# Designing a minibinder against a LysR substrate-binding domain-containing protein

Our target is a bacterial LysR substrate-binding domain-containing protein.

Target sequence: MIAVPIGPRQRTAIVGSPEHFQRFPKPVTPHDLTDHPCIRYRFASGTYYRWEFERGGIELEIEVQGPLTLGDLDIMLDAAINGSGLAFVFEDHALPALENGRLIRVLEDWCPYYPGFFLYYPSRRQLPTALRAFIDFVKAETARQS

Starting binder: MEEFEEVTFFAGRPGKGAPEFFFYVRINLDEDKPEASVEPAPEEEDPGEEEVRRILNRLLRKFLDEVRRRRRR

Predicted structure:
């Protein structure tokens, strides 16, 4: 299998609006999340995502609580921006809101980097034309974004 | 007429021993209407699945727009 990155290394982020943090002190550890309204992520199956953290070889999973449950990361991000609670997001997705101050990141030392996402396809002497065109496009897009 | 065919490939992340595939991706450029589709692969539920879909859909949209633009010339 050939692997082509479709972006840089990935990182998760726990975020909340400035308005949220006027009401709730910033958490210092993931266990402090029990003191915050958090926006829960529910999979299509009905299962809830438990928020995962790692620091210095210590791994934690927190079952967060809150009045709002969503199943869409775009809507999760918007809800956090509007002050509905803390959200689990991907750094790449949240970056514009982090840069413009609409979101504040917390627990950063518990959210390590991991390898990003990739396209995978079999090695071949001749790639199908459509595949080669898309791969060339992806490589060009990645270079522009770096 | 250019030689086009439907191609299938995967999107996902590195895993233990083998990649974890979240999606099968299909691209077809053979028509007057270039298109792509993204279908879930069998996999454990993970929020990264939605993030990959978001990134993929953005890249595919831009790619298909570029293909359409070049064909109008």
């Amino acid at each position: 299998m050939i692997a082509v990155p479709i972006g840089p290394r990935q990182r998760t982020a726990i975020v909340g609006s400035p308005e949220h943090f006027q009401r709730f002190p910033k958490p210092v550890t993931p266990h402090d999340l029990t003191d915050h309204p958090c926006i829960r992520y529910r999979f299509a199956s009905g299962t809830y995502y438990r928020w995962e953290f790692e620091r210095g070889g210590i791994e934690l999973e927190i079952e967060v609580q809150g009045p709002l449950t969503l199943g869409d990361l775009d809507i999760m991000l918007d809800a956090a921006i509007n002050g509905s609670g803390l959200a689990f997001v991907f750094e790449d997705h949240a970056l514009p809101a982090l840069e413009n101050g609409r979101l504040i990141r917390v627990l950063e030392d518990w959210c390590p980097y991991y390898p990003g996402f990739f396209l995978y396809y079999p090695s071949r002497r001749q790639l199908p034309t459509a595949l080669r065109a898309f791969i060339d496009f992806v490589k060009a897009e990645t270079a522009r974004q770096s | 007429m250019e030689e086009f065919e439907e191609v299938t490939f995967f999107a996902g992340r590195p895993g233990k021993g083998a990649p974890e595939f979240f999606f099968y991706v299909r691209i077809n450029l053979d028509e007057d209407k270039p298109e792509a589709s993204v279908e879930p692969a069998p996999e454990e539920e993970d929020p990264g699945e939605e993030e990959v879909r978001r990134i993929l859909n953005r890249l595919l949209r831009k790619f298909l727009d570029e293909v359409r633009r070049r064909r109008r010339r």

Every structure and outcome here comes from computation, not from experiment.

## The first strand and its neighbours

Here's what F9V does to the starting binder: it raises the predicted affinity. On the binder's first strand, F9 lies against the target's L119, L131 and F134. Valine keeps the target's L131 and F134 and trades L119 for Y121. A smaller, branched side chain that favors strands may simply fit this hydrophobic patch more comfortably. F9V becomes the current lead.

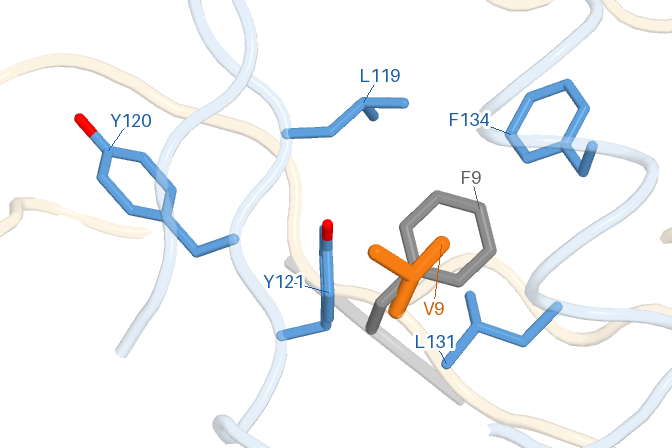
F9V near the target's L119, Y121, L131 and F134, with the old side chain gray, the new one orange and target residues blue. The close-ups each come from a single predicted structure, whose polar contacts are dashed; the text follows the consensus of the predictions, so the two can differ.

The design adding P14Q and I27W is predicted to bind far less tightly than the current lead. In a binder loop, P14 rests on the target's P115 and F118, whereas glutamine hydrogen-bonds to the target's Y120. On the second strand, I27 meets the target's F134, while tryptophan only grazes the target's A130. Both substitutions give up nonpolar packing, so either could be responsible, and we keep neither.

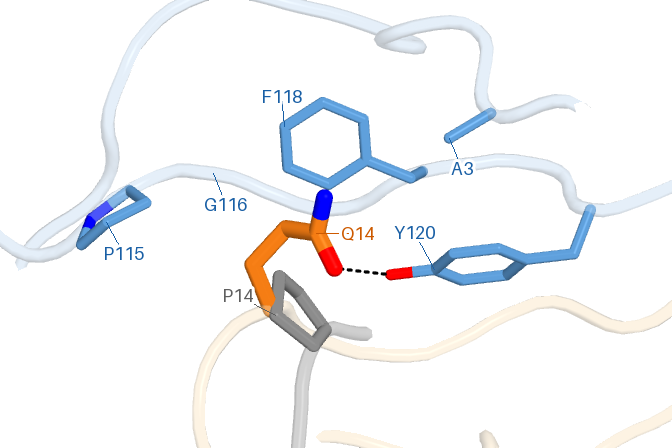
P14Q, with the target's P115, F118 and Y120.

P19H with L59I: predicted binding deteriorates against the current lead. The binder's loop residue P19 leans on the target's Y120, and histidine finds no lasting partner. In the binder's helix, position 59 shifts from the target's I6 and E141 to its F134, F137 and V138. The binder's V7 also loses its packing, so the cost may be spread across the interface.

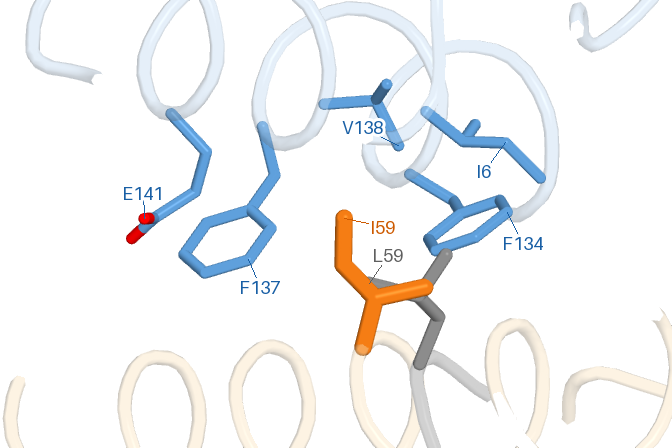
L59I among the target's I6, F134, F137, V138 and E141.

Now the binder is altered by R13L and I27R, and its modelled grip loosens sharply. Loop position 13 exchanges a backbone hydrogen bond to the target's Y120 for contact with its F117. Arginine at 27 still reaches the target's F134 and adds A130, but it brings a charge to a nonpolar surface. That is a plausible penalty, though we cannot separate it from the loop substitution.

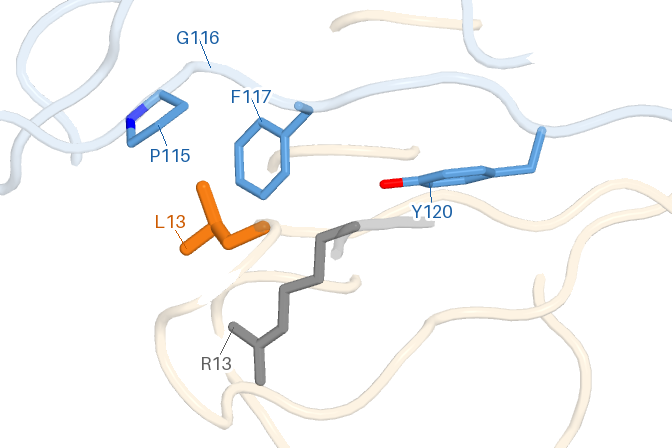
R13L beside the target's F117 and Y120.

## The helix and the paired strand

What does E51Y do? It leaves predicted affinity about where it was. The binder's helical E51 touches the target's F90, H93 and F117, with a hydrogen bond to H93. Tyrosine keeps the target's F90 and F117, reaches Q10 and hydrogen-bonds to D92. It looks like an even exchange, and the current lead still carries only F9V.

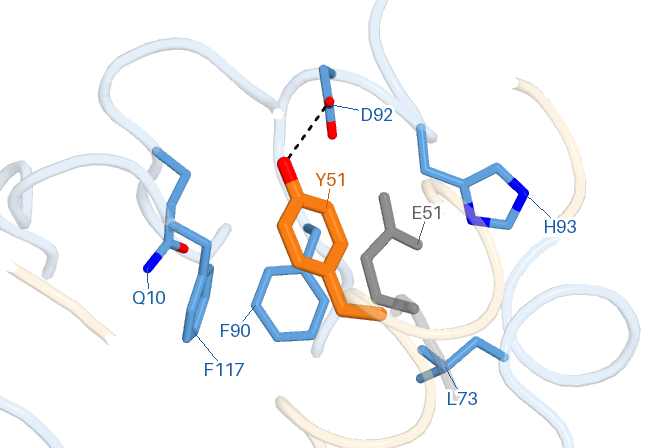
E51Y with the target's Q10, F90, D92, H93 and F117.

Taken alone, F63I is expected to make the binder hold less tightly than the current lead. Further down the helix, F63 covers the target's A133, F134 and F137. Isoleucine keeps the phenylalanines but no longer reaches A133. The broad aromatic ring probably fills this surface better, so F63 stays.

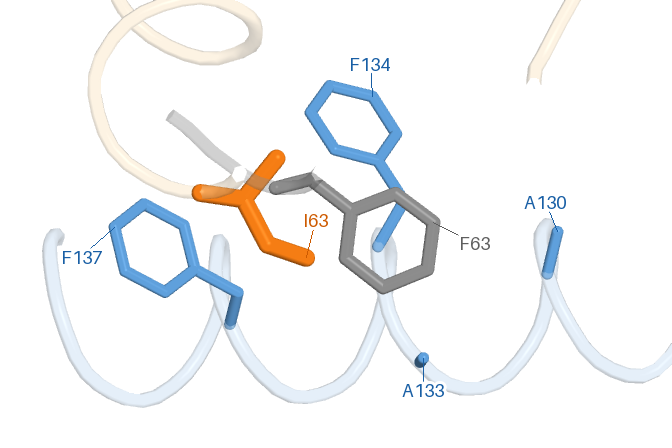
F63I facing the target's A133, F134 and F137.

F10A with G48N: predicted binding improves over the current lead. Alanine at strand position 10 gives up the target's M1 but still sits against its Y120 and keeps their backbone hydrogen bonding, which needs no large side chain. Early in the binder's helix, G48 hardly reaches the target's F90 and F117. Asparagine settles against both and hydrogen-bonds to the target's Y114.

Filling that space is an attractive explanation, but the substitutions arrive together, so neither gets the credit alone. Both join F9V in the current lead.

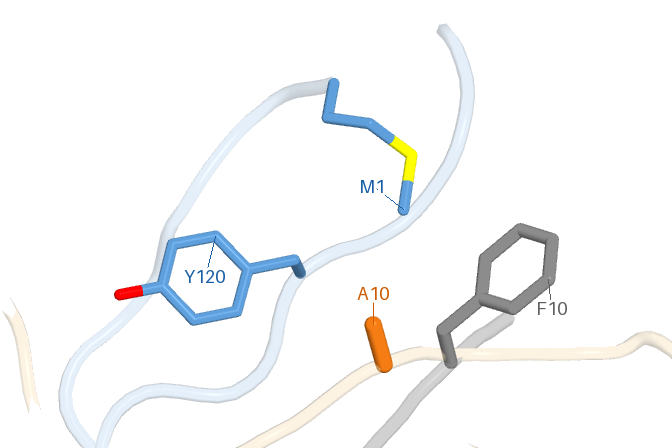
F10A with the target's M1 and Y120.

We alter this binder by R54A and L59Q, both in the helix, and its computed grip loosens. R54 forms a salt bridge with the target's D92 and lies against its H93; alanine does neither. L59 contacts the target's I6, F134 and V138, of which glutamine retains only F134. Losing a charge pair could hurt, as could putting a polar amide on a hydrophobic patch.

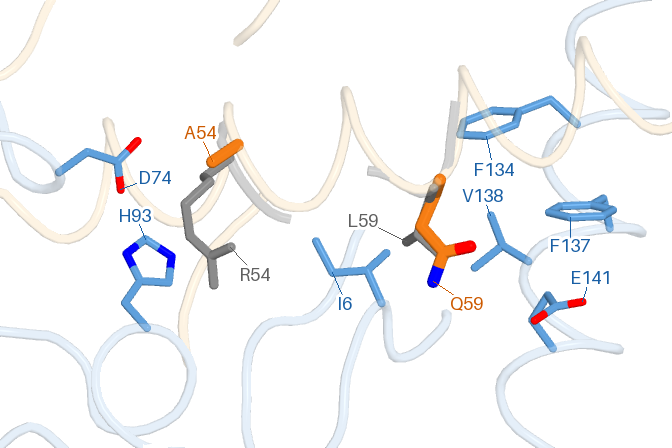
R54A and L59Q, with target residues including I6, H93, F134 and V138.

Here's what E6L does: it lowers predicted affinity. On the first strand, E6 only brushes the target's P128 and L131, and leucine makes no persistent contact. Next door, the binder's E5 loses a hydrogen bond to the backbone of the target's A130. The effect may be indirect, since the contacts at position 6 do not explain it.

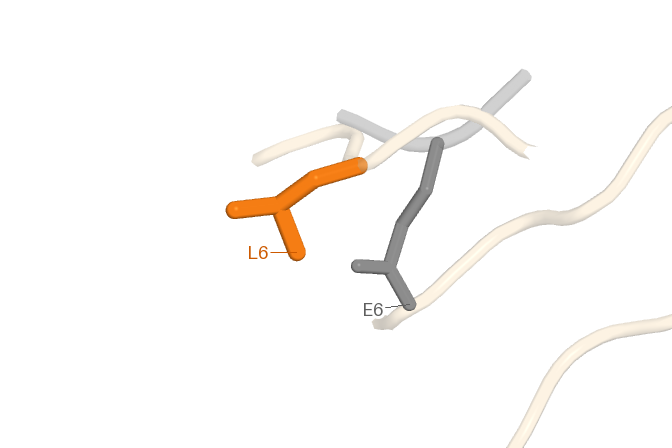
E6L, with the old binder overlaid on the new pose and no target residue near enough to draw.

## Around the target's F117 and F43

On its own, the E51K design may well bind as tightly as the current lead, according to the prediction. Glutamate here sits near the target's like-charged D92. Lysine makes a salt bridge with it and keeps the target's F90 and F117. That sounds like a gain, but the binder's E50 loses its hydrogen bond to the target's Y41, which may offset it. We stay with E51.

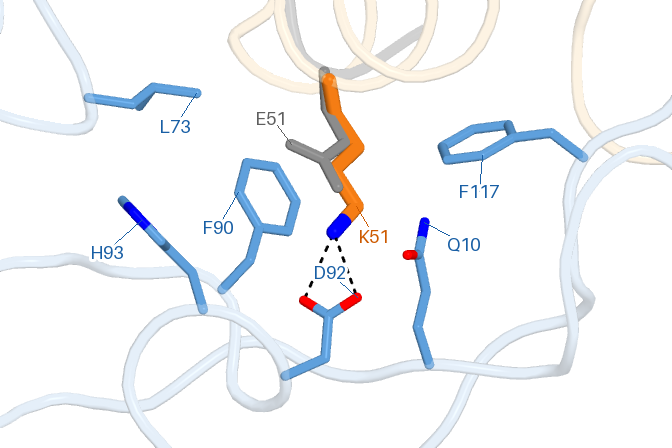
E51K near the target's F90, D92 and F117.

A11V: predicted binding holds steady. On the first strand, alanine touches the target's L119, while valine touches its F117 instead. The binder's F21 also gains contact with that ring, and the binder's E51 loses it. The added bulk seems only to redistribute the packing, and the current lead is unchanged.

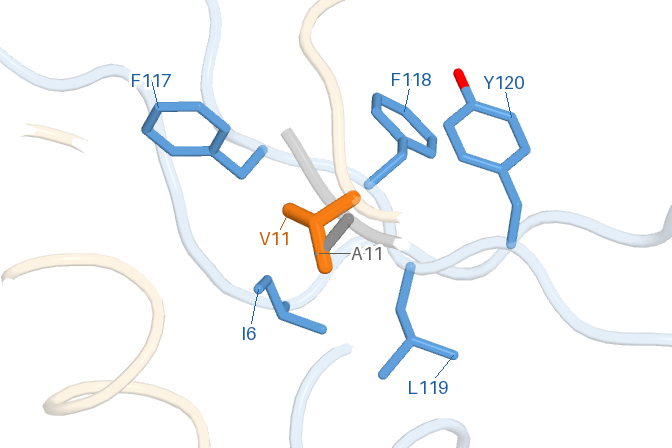
A11V beside the target's F117 and L119.

The binder is altered by E45I, and its predicted grip becomes much looser. In the loop before the helix, E45 lies against the target's F43 and hydrogen-bonds to its S45. The isoleucine side chain cannot form that bond, and it scarcely meets F43. This spot appears to want a hydrogen-bond acceptor, even with an aromatic ring nearby.

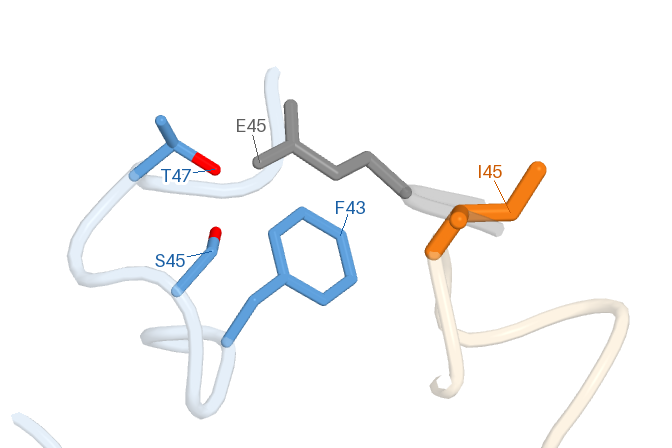
E45I with the target's F43, S45 and T47.

Here's what E50I and E51K do together: they lower predicted affinity. The binder's helical E50 hydrogen-bonds to the target's Y41 and to the backbone of its L73, despite lying near the target's acidic D72. Isoleucine touches Y41 and L73 without those bonds. Lysine again pairs with the target's D92 and now hydrogen-bonds to its Q10, while the binder's R54 switches from the target's D92 to D74.

Since E51K alone is neutral, suspicion falls on E50I, at least in this combination. The bond to the target's Y41 is unlikely to be the whole story, because E51K alone loses it too.

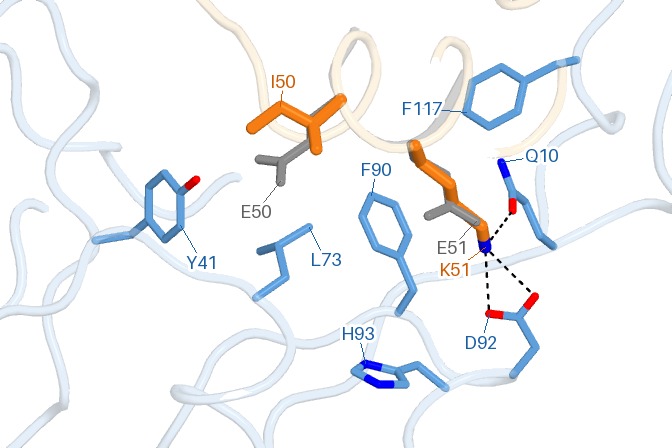
E50I and E51K with the target's Q10, Y41, L73, F90, D92 and F117.

## Along the helix and its flanks

Taken alone, the L56Y design is expected to bind less tightly than the current lead. From the middle of the helix, L56 contacts the target's I6 and L119. Tyrosine keeps only L119, and the binder's V9 and A11 both lose touch with that residue. The larger ring probably crowds the place where helix and strand meet the target.

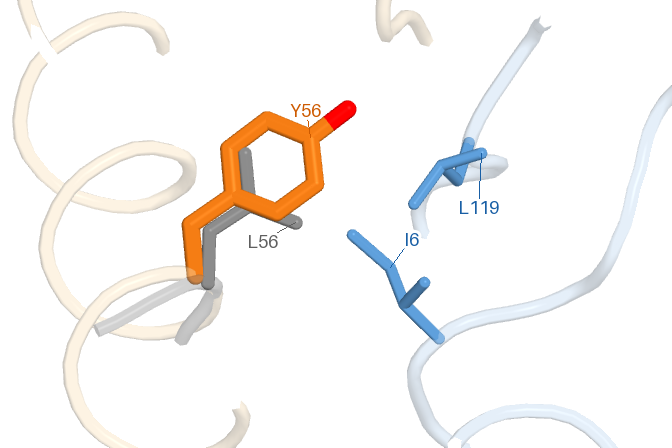
L56Y beside the target's I6 and L119.

A11V with E45D: computed binding stays about level with the current lead. Valine again moves from the target's L119 to its F117. Aspartate in the binder's loop preserves the contact with the target's F43 and the hydrogen bond to S45, and adds a bond to T47. Set beside E45I, this suggests that the carboxylate matters more than the length of the side chain. Neither substitution is carried forward.

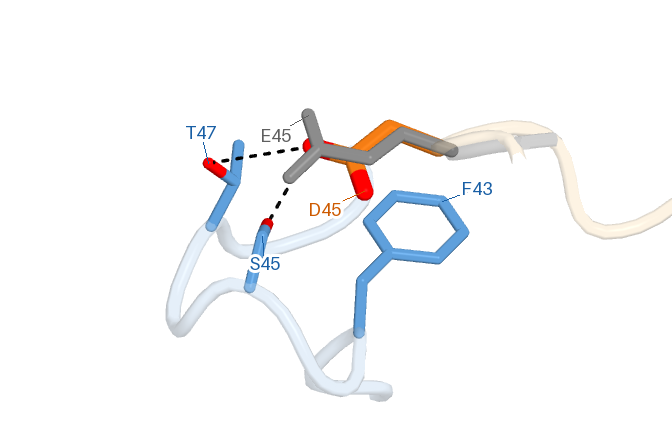
E45D with the target's F43, S45 and T47.

Alter the binder by K62R, and its modelled grip stays much as it was. Late in the helix, either side chain lies along the target's F137 and forms a salt bridge with its E141. Arginine also comes near the target's like-charged R144. The two basic residues seem to do the same job, and K62 remains.

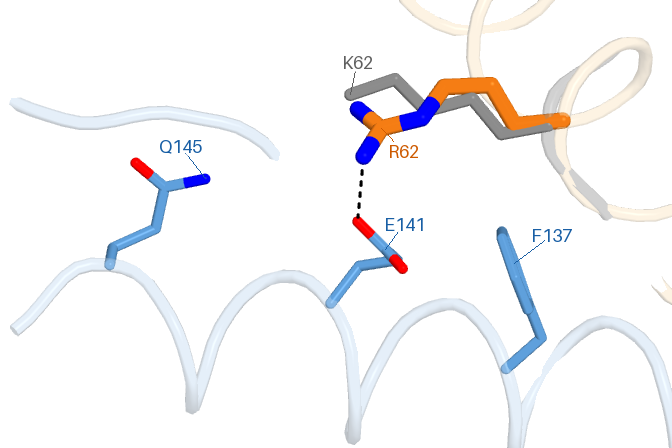
K62R near the target's F137, E141 and Q145.

Here's what E51H does: it leaves predicted affinity essentially unchanged. Histidine removes the negative charge beside the target's D92, keeps its F90 and hydrogen-bonds to its Q10, but gives up its F117. Binder position 51 appears to accept quite different chemistries without rewarding them, so we keep the glutamate.

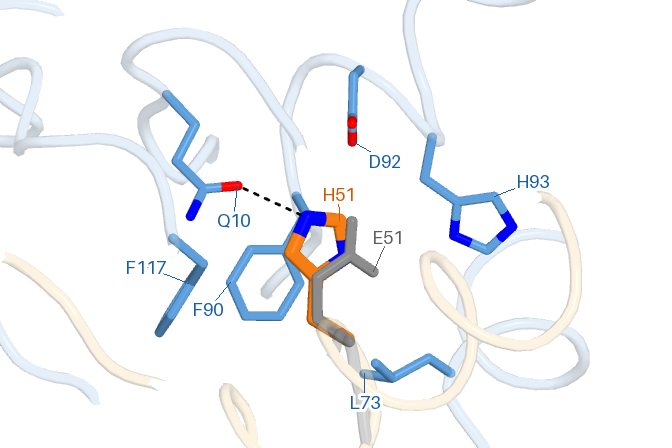
E51H among the target's Q10, F90, D92 and F117.

The design with F4I and E51K is predicted to bind about as tightly as the current lead. Loop position 4 has no stable contact with the target as either residue. Lysine once more replaces repulsion from the target's D92 with a salt bridge, while the binder's E50 loses its hydrogen bonds to the target's Y41 and L73. Gains and losses may again cancel, and neither substitution is kept.

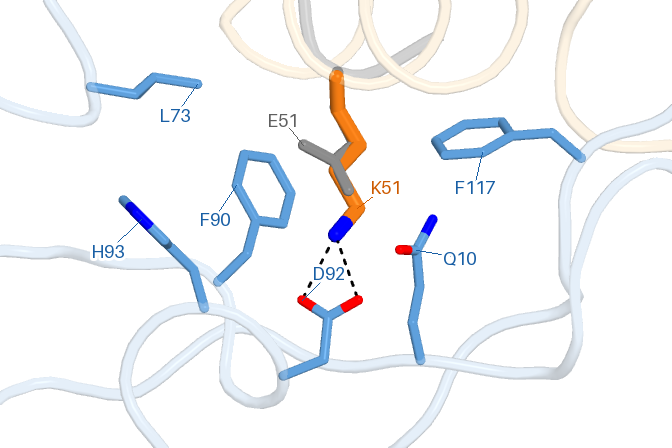
E51K with the target's L73, F90, D92 and F117.

V9A with L59Y: predicted binding falls below that of the current lead. The binder's V9 rests on the target's L119, whereas alanine only skims its F118 and L119. In the helix, tyrosine keeps leucine's contacts with the target's I6, F134 and V138, reaches E141, and hydrogen-bonds to T142 and the backbone of G7. Alanine may be too small, or tyrosine may shift the fit; the pair cannot tell us which. Added contacts at one position do not guarantee a better design.

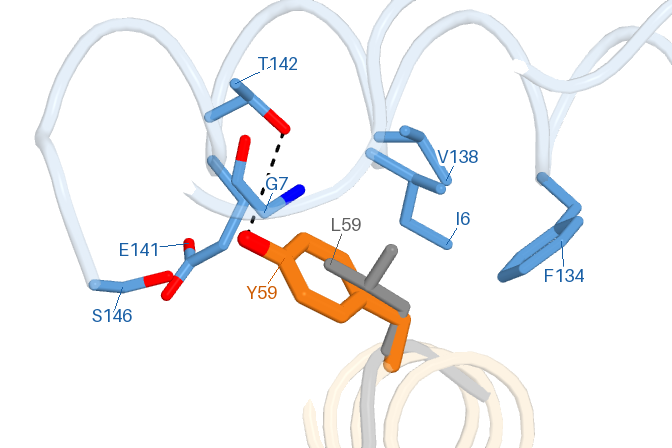
L59Y with the target's I6, G7, F134, V138, E141 and T142.

## The whole interface

The best design overall carries F9V, F10A and G48N. It is predicted to bind far better than the starting binder, and its interface is modelled with confidence.

Final binder: MEEFEEVTVAAGRPGKGAPEFFFYVRINLDEDKPEASVEPAPEEEDPNEEEVRRILNRLLRKFLDEVRRRRRR

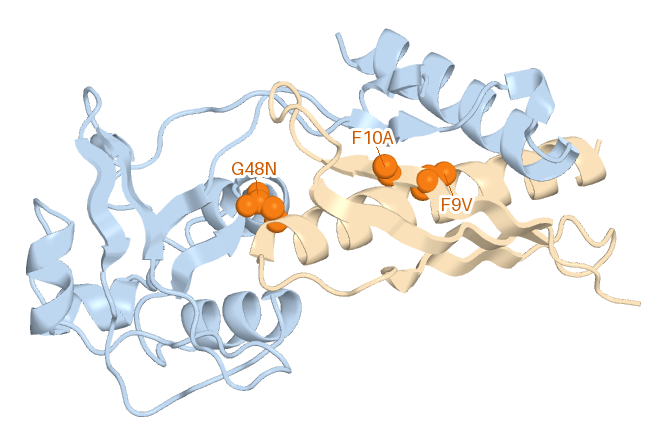
The final complex, with the target pale blue, the binder pale orange and the side chains from F9V, F10A and G48N as orange spheres.

So what does this target want? The predictions favor a binder strand whose backbone, at positions 10 and 12, pairs with the target's Y120 and F118. Modest side chains suffice there: valine does better than phenylalanine at 9, and alanine at 10 does well together with asparagine at 48, which reaches the target's F90, Y114 and F117.

Along the binder's helix, they favor leucine at 56 and an aromatic ring at 63, against the target's hydrophobic surface around I6, L119, F134 and F137. In the preceding loop, they favor a carboxylate at 45, facing the target's S45. Paired substitutions also argue, less directly, for keeping the binder's P14, I27, E50, R54 and L59. Position 62 accepts lysine or arginine, and position 51 tolerates every replacement tried.

The predictions argue against swapping the binder's acidic residues at 6 and 45, and probably 50, for aliphatic ones, against enlarging 56 to tyrosine, and against shrinking 63 to isoleucine. Bulk or charge at 27 is also suspect, although it appears only alongside other substitutions.